# Editing a minibinder against a YCII-related domain

A tryptophan is the most distinctive residue of this site, sitting on a helix with a glutamate and an arginine close by. Another helix, rich in small alanines, makes up much of the remaining surface. The target is a YCII-related domain-containing protein from Verrucomicrobiota, and the binder is a 67-residue minibinder. Every structure and binding effect here is a computed estimate, not a measurement.

Target sequence: MKYALLVHQAQEYFDRPKDPAMASAGRAYGDALQAAGLLIGGGGLEAPQTATTVTLRDGKRHVHDGPYAETKEYLAGFAIIDAPNLDVALEWAARHPLAGHASIEVRPLLGSHFALGTAK

Starting binder, which serves as the first lead: RRRFRRRNRRNGPLSDAQLAAFLDAFVDAMLDGDVDPEDFVPILANFTGLDPEEAREYLLELLEERR

The predicted pose of the binder on its target:
């Protein structure tokens, strides 16, 4: 079953200077998922202030700078994995290098009708 | 003293190949001096489920072998 692993963290962690070890950890985590044959895709995201949000209201496009909503945590990254069950997905979420301060949300994808790549 | 780590490895799905793939991303960076090994210890401990001291011992052995 395909799961989204959604990484959420407080704004303060986006404001900190880059940590080379943590940047390398994100790549290492992805490589481990790929070695397990689970990785479909994913990546880290830039800080929420770089986001642009679009809505359609009364047939008109509205474009807003910034993240979708004001919240305690913002999306920092994501992975799409093909895991045999939820327990395996949760184990991998716990292994995420940011799990010590971020919240890793595990959510099943809607059915196989999505056009996604295959795990290796 | 910490010998149980070899017998008490997490029973999760982490294979040797998965662990090797995780480590390969760091080893060259640490050998080149781009990443301080001390900064990696807590990351490795979290990924493997090892205690930080066990993770440090494992990392130092690995760096010695790959030197």
């Amino acid at each position: 079953m395909k799961y989204a692993l959604l990484v959420h963290q407080a704004q303060e962690y986006f404001d900190r200077p880059k940590d080379p070890a943590m940047a390398s950890a994100g790549r290492a985590y992805g490589d481990a998922l790929q070695a397990a044959g689970l990785l479909i895709g994913g990546g880290g995201l830039e800080a929420p202030q770089t986001a642009t949000t679009v809505t359609l209201r009364d047939g008109k496009r509205h474009v807003h700078d910034g993240p979708y909503a004001e919240t305690k945590e913002y999306l920092a990254g994501f992975a799409i994995i093909d895991a045999p069950n939820l327990d395996v997905a949760l184990e991998w979420a716990a292994r995420h290098p940011l799990a010590g301060h971020a919240s890793i949300e595990v959510r099943p994808l809607l059915g196989s009708h999505f056009a996604l790549g295959t795990a290796k | 003293r910490r010998r149980f780590r070899r017998r008490n490895r997490r029973n999760g799905p982490l294979s040797d190949a998965q662990l090797a793939a995780f480590l390969d991303a760091f080893v060259d960076a640490m050998l080149d001096g781009d990443v301080d090994p001390e900064d990696f210890v807590p990351i490795l401990a979290n990924f493997t489920g090892l205690d930080p001291e066990e993770a440090r011992e494992y990392l130092l052995e690995l760096l010695e072998e790959r030197r």

## Candidate 1: L14D and A17F

Binder L14, in a loop, rests against target R95, while A17 in helix 1 only grazes target A35. If L14D and A17F are made, the binder is predicted to bind worse. The variant has no reliable placement, so there are no new contacts to read. Losing leucine's nonpolar contact or crowding the surface with phenylalanine could each be responsible. The starting design stays.

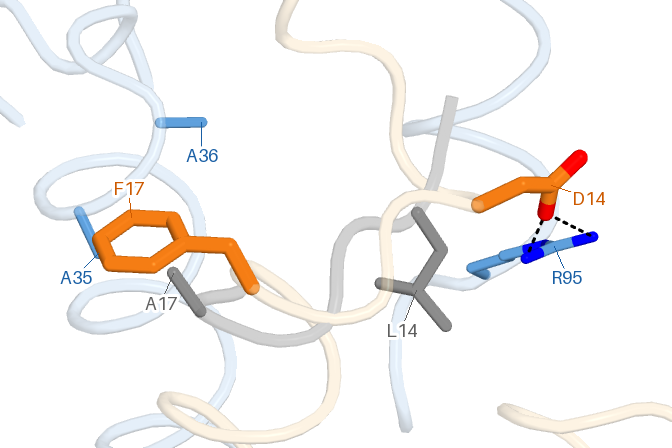
L14D and A17F near target A35, A36 and R95, with old side chains gray, new ones orange and target residues blue. Only one of the repeated predictions is pictured each time, with dashes for its possible hydrogen bonds; the text follows the consensus of the predictions, so the two can differ.

## Candidate 2: Q18P and I43Y

Binder Q18 in helix 1 lies against target A36 and W92, and I43 in helix 2 covers target A21, M22 and A25. Relative to the current lead, Q18P with I43Y gives a far better predicted binder.

Both positions keep their partners. P18 adds target A32, while Y43 reaches target P97 and hydrogen-bonds to D19. Binder N11 and P13 also engage target W92. Proline's compact ring plausibly suits the alanines and tryptophan, and tyrosine spans more surface, though the credit can't be divided. Both edits carry forward.

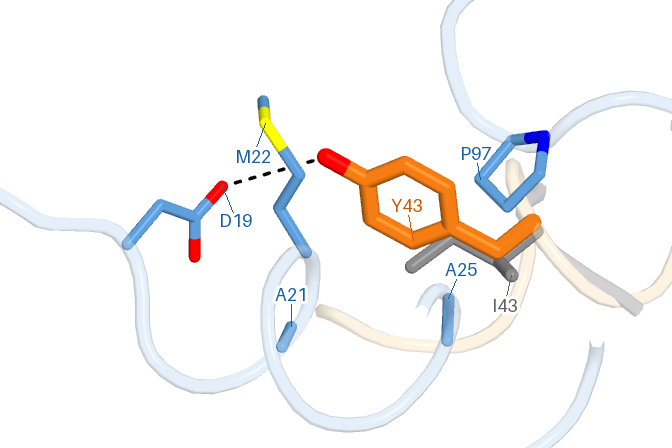
I43Y with target D19, A21, M22, A25 and P97.

## Candidate 3: A21M and N46D

Binder A21 in helix 1 touches target D31, and N46 in helix 2 hydrogen-bonds to the backbone of target R95 and H96. The predicted verdict on A21M with N46D is a large setback, and both are dropped.

No dependable pose emerges. Asparagine can donate hydrogen bonds to backbone carbonyls, which charged aspartate cannot, and methionine may be too long for the space alanine occupies.

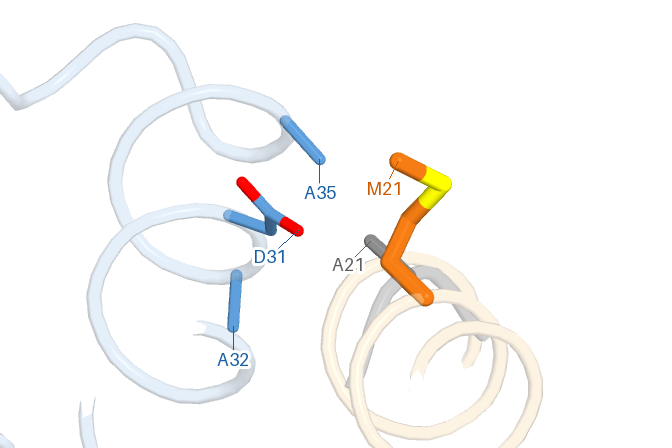
A21M beside target D31, A32 and A35.

## Candidate 4: F22I and F47M

Binder F22 in helix 1 meets target A28 and Y29. F47 in helix 2 contacts target Y29, A32, W92 and R95, with a backbone hydrogen bond to R95. Placing F22I and F47M in the binding region disfavors binding in the model.

The binder shifts. I22 takes over F47's former partners, while M47 keeps the backbone bond and lies against target P97. Binder R10 gains a salt bridge to target D87, but N11 lets go of target P84 and W92. The paired rings probably fill this hydrophobic patch better. The current lead stands.

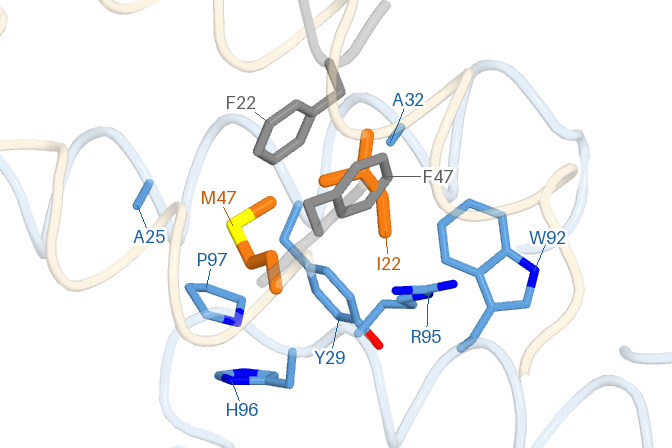
F22I and F47M among target A25, Y29, A32, W92, R95, H96 and P97.

## Candidate 5: F26L and V35I

Binder F26 in helix 1 sits on target A25 and A28, and V35, in a loop, touches target P20. The F26L and V35I variant shows improved predicted binding.

L26 contacts only target A28, while I35 extends across target P20 and A21. Leucine may fit more comfortably against this shallow helix face, and isoleucine's extra carbon gives a little more reach. This becomes the current lead.

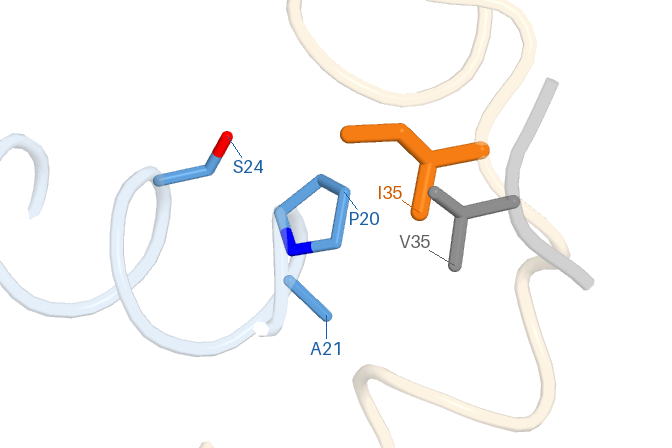
V35I next to target P20, A21 and S24.

## Candidate 6: P18M and N46L

Binder P18 nestles against target A32, A36 and W92, and N46 bonds to the target backbone at R95 and H96. With P18M and N46L, predicted affinity appears far lower than the current lead's.

M18 retains only target W92. L46 touches target P97, but its side chain cannot hydrogen-bond, and binder N11 loses its backbone bond to target W92. Trading a snug ring and a polar anchor for flexible nonpolar groups likely explains the drop. Neither is kept.

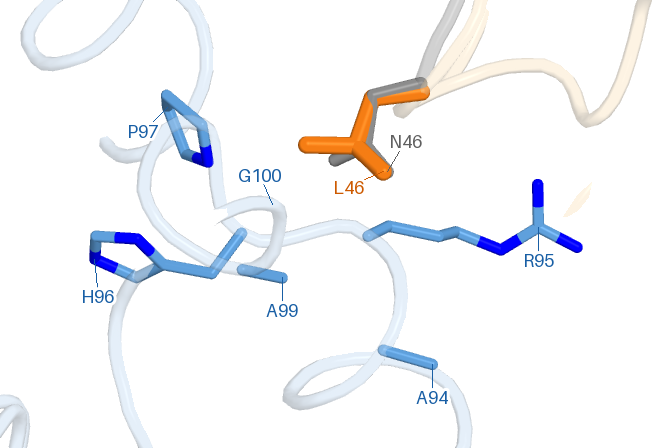
N46L near target A94, R95, H96, P97, A99 and G100.

## Candidate 7: P13G and F40M

Binder P13, in a loop, lies across target E91, W92 and R95, and F40 in helix 2 touches target A21 and S24. If P13G and F40M are made, the binder is expected to bind about equally well.

G13 makes no lasting contact, and M40 meets target A21 and A25. Binder N11 and Y43 lose hydrogen bonds, while N46 gains one to the backbone of target A94, and F22 and F47 add packing. Gains and losses may cancel. The current lead is unchanged.

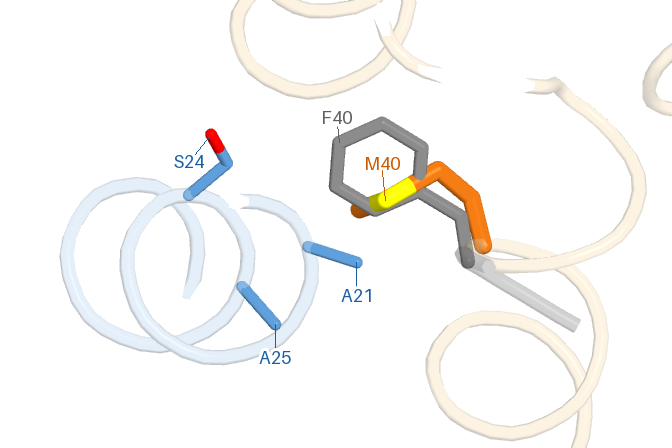
F40M with target A21, S24 and A25.

## Candidate 8: A25S and E53D

Binder A25 in helix 1 faces target A28, while E53 in helix 3 has no regular partner on the target. A25S with E53D yields a predicted binder roughly equivalent to the current lead.

S25 keeps target A28 and hydrogen-bonds to D31, and D53 stays out of contact. Binder R9 forms a salt bridge with target E91. Such polar contacts compete with water, which may be why they bring no clear gain. The edits are left behind.

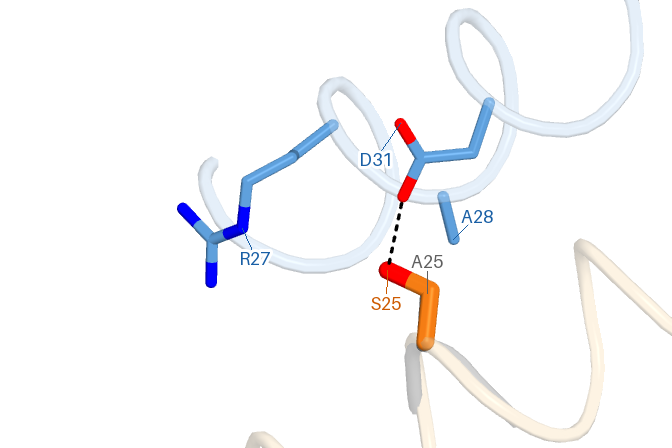
A25S beside target R27, A28 and D31.

## Candidate 9: R10K and L26F

Binder R10, in a loop, has no consistent target contact, and L26 rests on target A28. In summary, R10K with L26F is a predicted setback.

K10 just brushes target V88, and the restored F26 contacts target A25 in place of A28. The larger ring may sit less well on the helix, although the lysine could also contribute. The current lead holds.

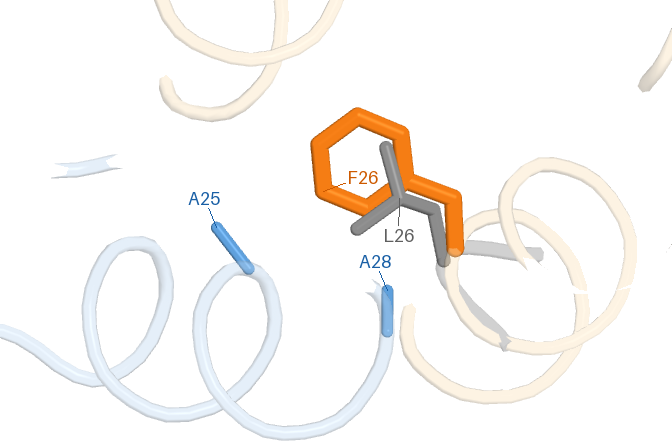
L26F against target A25 and A28.

## Candidate 10: G12Y and I35L

Binder G12, in a loop, skims target E91 and W92, and I35 covers target P20 and A21. Together, G12Y and I35L have an essentially neutral influence on modelled binding.

Y12 only skims target E91 and R95, so its ring appears to find no pocket, and L35 keeps just target P20. Binder N11 and P13 lose contacts, perhaps offset by gains at F22, N46 and F47. Neither edit is adopted.

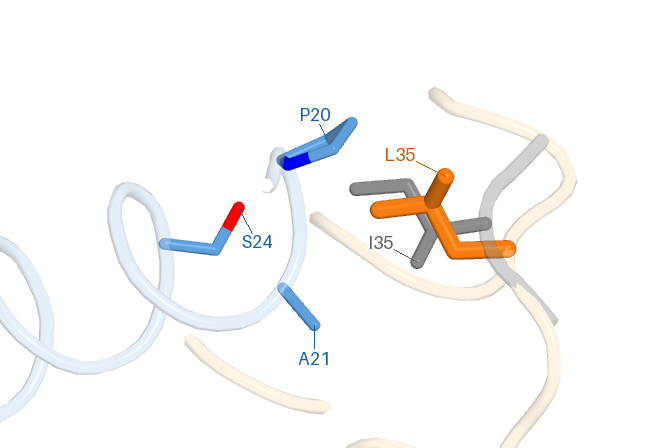
I35L near target P20, A21 and S24.

## Candidate 11: L26F and D39E

Binder L26 contacts target A28, and D39 in helix 2 is at the fringe of target A21. The L26F and D39E variant shows reduced predicted binding and is set aside.

F26 again moves to target A25, and the longer E39 brings its negative charge near target D19, where repulsion is plausible. L26F has now fared worse with different partner edits, which strengthens the case for leucine.

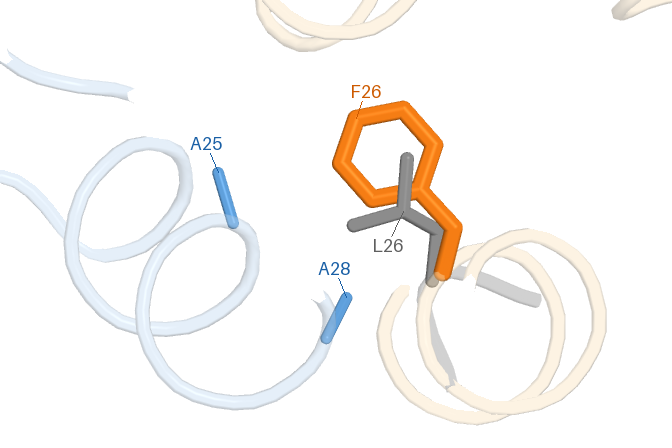
L26F with target A25 and A28.

## Candidate 12: N46L and F47T

Binder N46 bonds to the backbone of target R95 and H96, and its neighbor F47 sits against target Y29, A32 and W92, with a backbone bond to R95. The computed affinity of the N46L and F47T variant looks far lower than the current lead's.

The model cannot settle on a placement. Removing a hydrogen-bonding amide and an aromatic ring side by side probably undoes helix 2's grip. Both original residues stay.

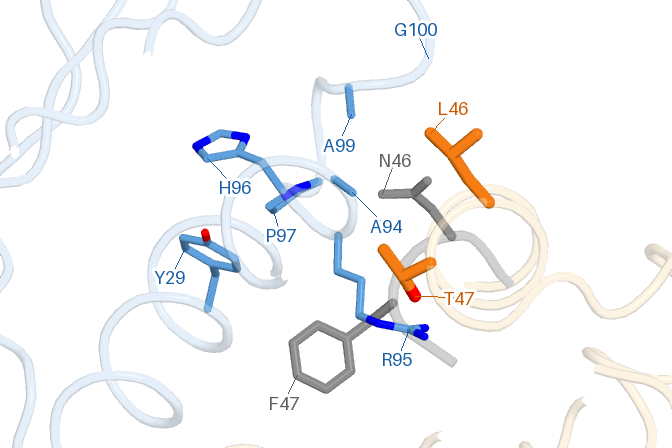
N46L and F47T, laid onto the earlier design's pose, with target Y29, A94, R95, H96, P97, A99 and G100.

## Candidate 13: N8M and F40L

Binder N8, in a loop, hydrogen-bonds to target E91, and F40 touches target A21 and S24. If N8M and F40L are made, the binder is predicted to bind better.

M8 has no persistent contact, and L40 touches only target A21. Binder R9 now forms a salt bridge with target E91, F22 adds target A32, and Y43 loses its bond to target D19. The edited residues' own contacts don't explain the gain, though the neighbors may settle better. This is the new current lead.

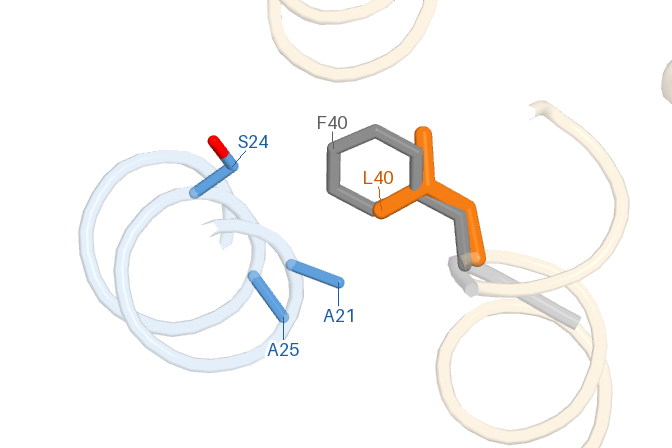
F40L beside target A21, S24 and A25.

## Candidate 14: P13I and A25Y

Binder P13 spans target E91, W92 and R95, and binder A25 faces target A28. Compared with the current lead, P13I with A25Y makes a poorer predicted binder.

I13 keeps the same partners, and Y25 spreads over target S24, R27 and A28. However, binder R9 loses its salt bridge, and N11 leaves target A36 and L38 while gaining a backbone bond to R95. The added bulk may displace the loop. Both edits are discarded.

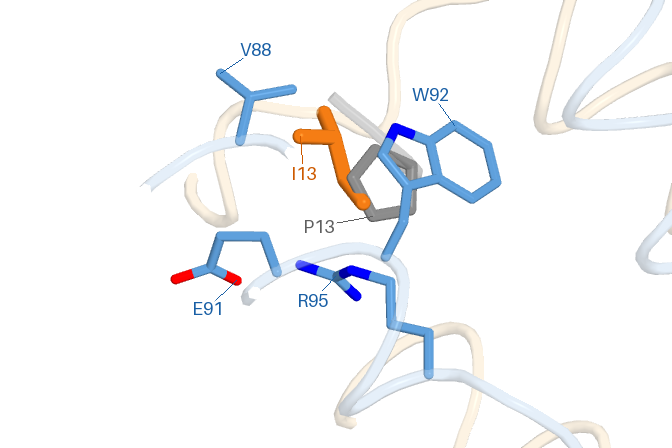
P13I with target V88, E91, W92 and R95.

## Candidate 15: N11L and Y43L

Binder N11, in a loop, hydrogen-bonds to the backbone of target A36, touches L38 and P84, and bonds through its own backbone to target W92. Binder Y43 covers target A21, M22, A25 and P97. N11L with Y43L amounts to a predicted setback.

L11 gives up those partners for target R95, and L43 no longer reaches target P97. The loop rearranges, losing binder R9's salt bridge. Leucine presumably lacks both asparagine's polar hold and tyrosine's reach. The current lead remains.

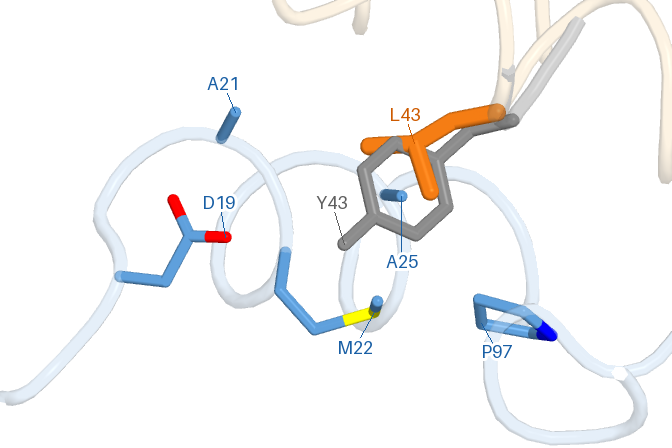
Y43L among target D19, A21, M22, A25 and P97.

## Candidate 16: P18L and D39T

Binder P18 contacts target A32, A36 and W92, while D39 lightly touches target A21. P18L and D39T together strongly disfavor predicted binding and are not retained.

Both new residues keep the same partners, but binder R9 loses its salt bridge and N11 releases target A36 and L38. These changes alone don't account for so large a drop. As with P18M, proline's compact, rigid shape may be what is missing.

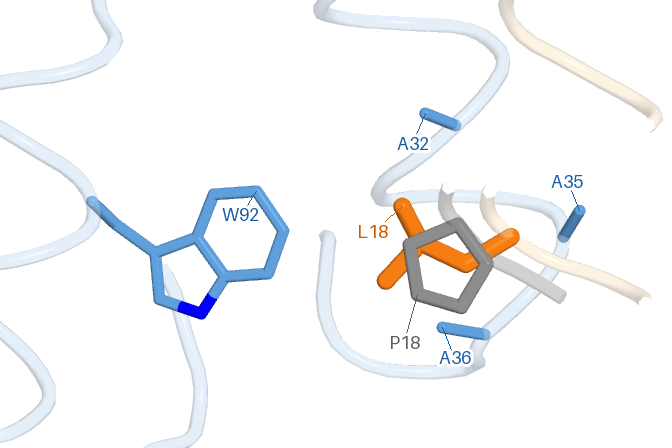
P18L against target A32, A35, A36 and W92.

## Candidate 17: N11D and F22W

Binder N11 engages target A36, L38, P84 and W92, and F22 lies on target A28, Y29 and A32. The N11D and F22W variant displays weaker binding in the prediction.

D11 keeps target P84 and W92 but loses L38 and the A36 hydrogen bond, as expected without an amide donor. W22 loses target Y29, binder F47 loses target A32, and binder N46 loses its bond to target R95, suggesting that tryptophan crowds the patch. The current lead is kept.

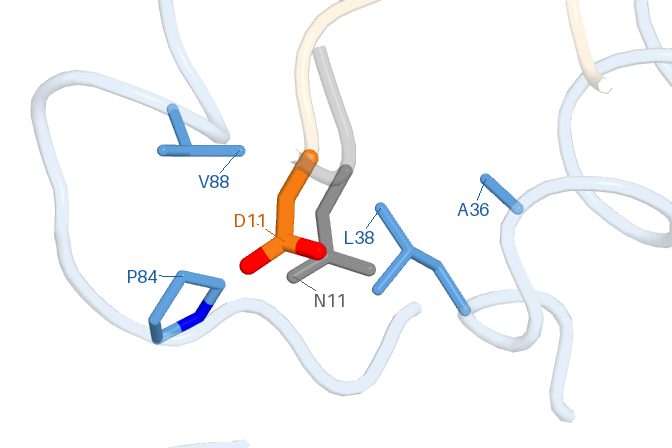
N11D near target A36, L38, P84 and V88.

## Candidate 18: P13W and F22M

Binder P13 rests on target E91, W92 and R95, and F22 on target A28, Y29 and A32. With P13W and F22M, modelled affinity seems lower than the current lead's.

W13 keeps its partners and adds a hydrogen bond to target E91, but M22 loses target A32. Binder R9 and N11 give up the same contacts as in candidate 14, again hinting that bulk at position 13 disturbs the loop. Neither edit carries forward.

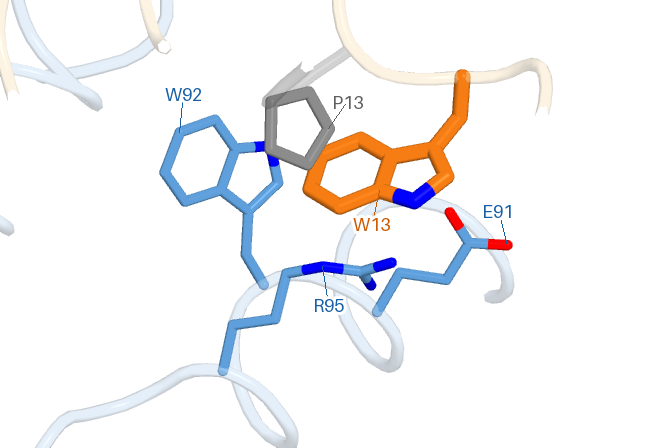
P13W with target E91, W92 and R95, the old binder laid onto the new pose.

## The final design and what this target wants

Candidate 13 is the best overall, carrying N8M, Q18P, F26L, V35I, F40L and I43Y. It is predicted to bind far better than the start, with a confidently modelled interface.

Final sequence: RRRFRRRMRRNGPLSDAPLAAFLDALVDAMLDGDIDPEDLVPYLANFTGLDPEEAREYLLELLEERR

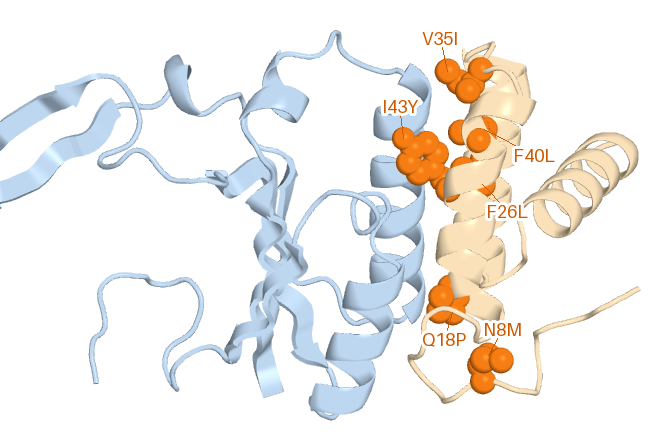
The final complex, with the target pale blue, the binder pale orange and side chains that differ from the start as orange spheres.

Because edits came in pairs, each positional preference is an inference. The predictions favor a close-fitting hydrophobic center: binder P18 against target A32, A36 and W92, and phenylalanines at binder positions 22 and 47 around target Y29 and A32. Binder Y43 extends that surface to target P97.

They also favor asparagines that bond to the target's backbone, binder N11 at target A36 and binder N46 at target R95 and H96. Every variant replacing N46 fares far worse.

Along the target's alanine-rich helix, the predictions favor modest side chains: small ones at binder positions 21 and 25, leucine at 26 and 40, and isoleucine or leucine at 35. They argue against bulk at binder position 13, longer side chains in place of P18, leucine or aspartate in place of either anchoring asparagine, and negative charge reaching toward target D19.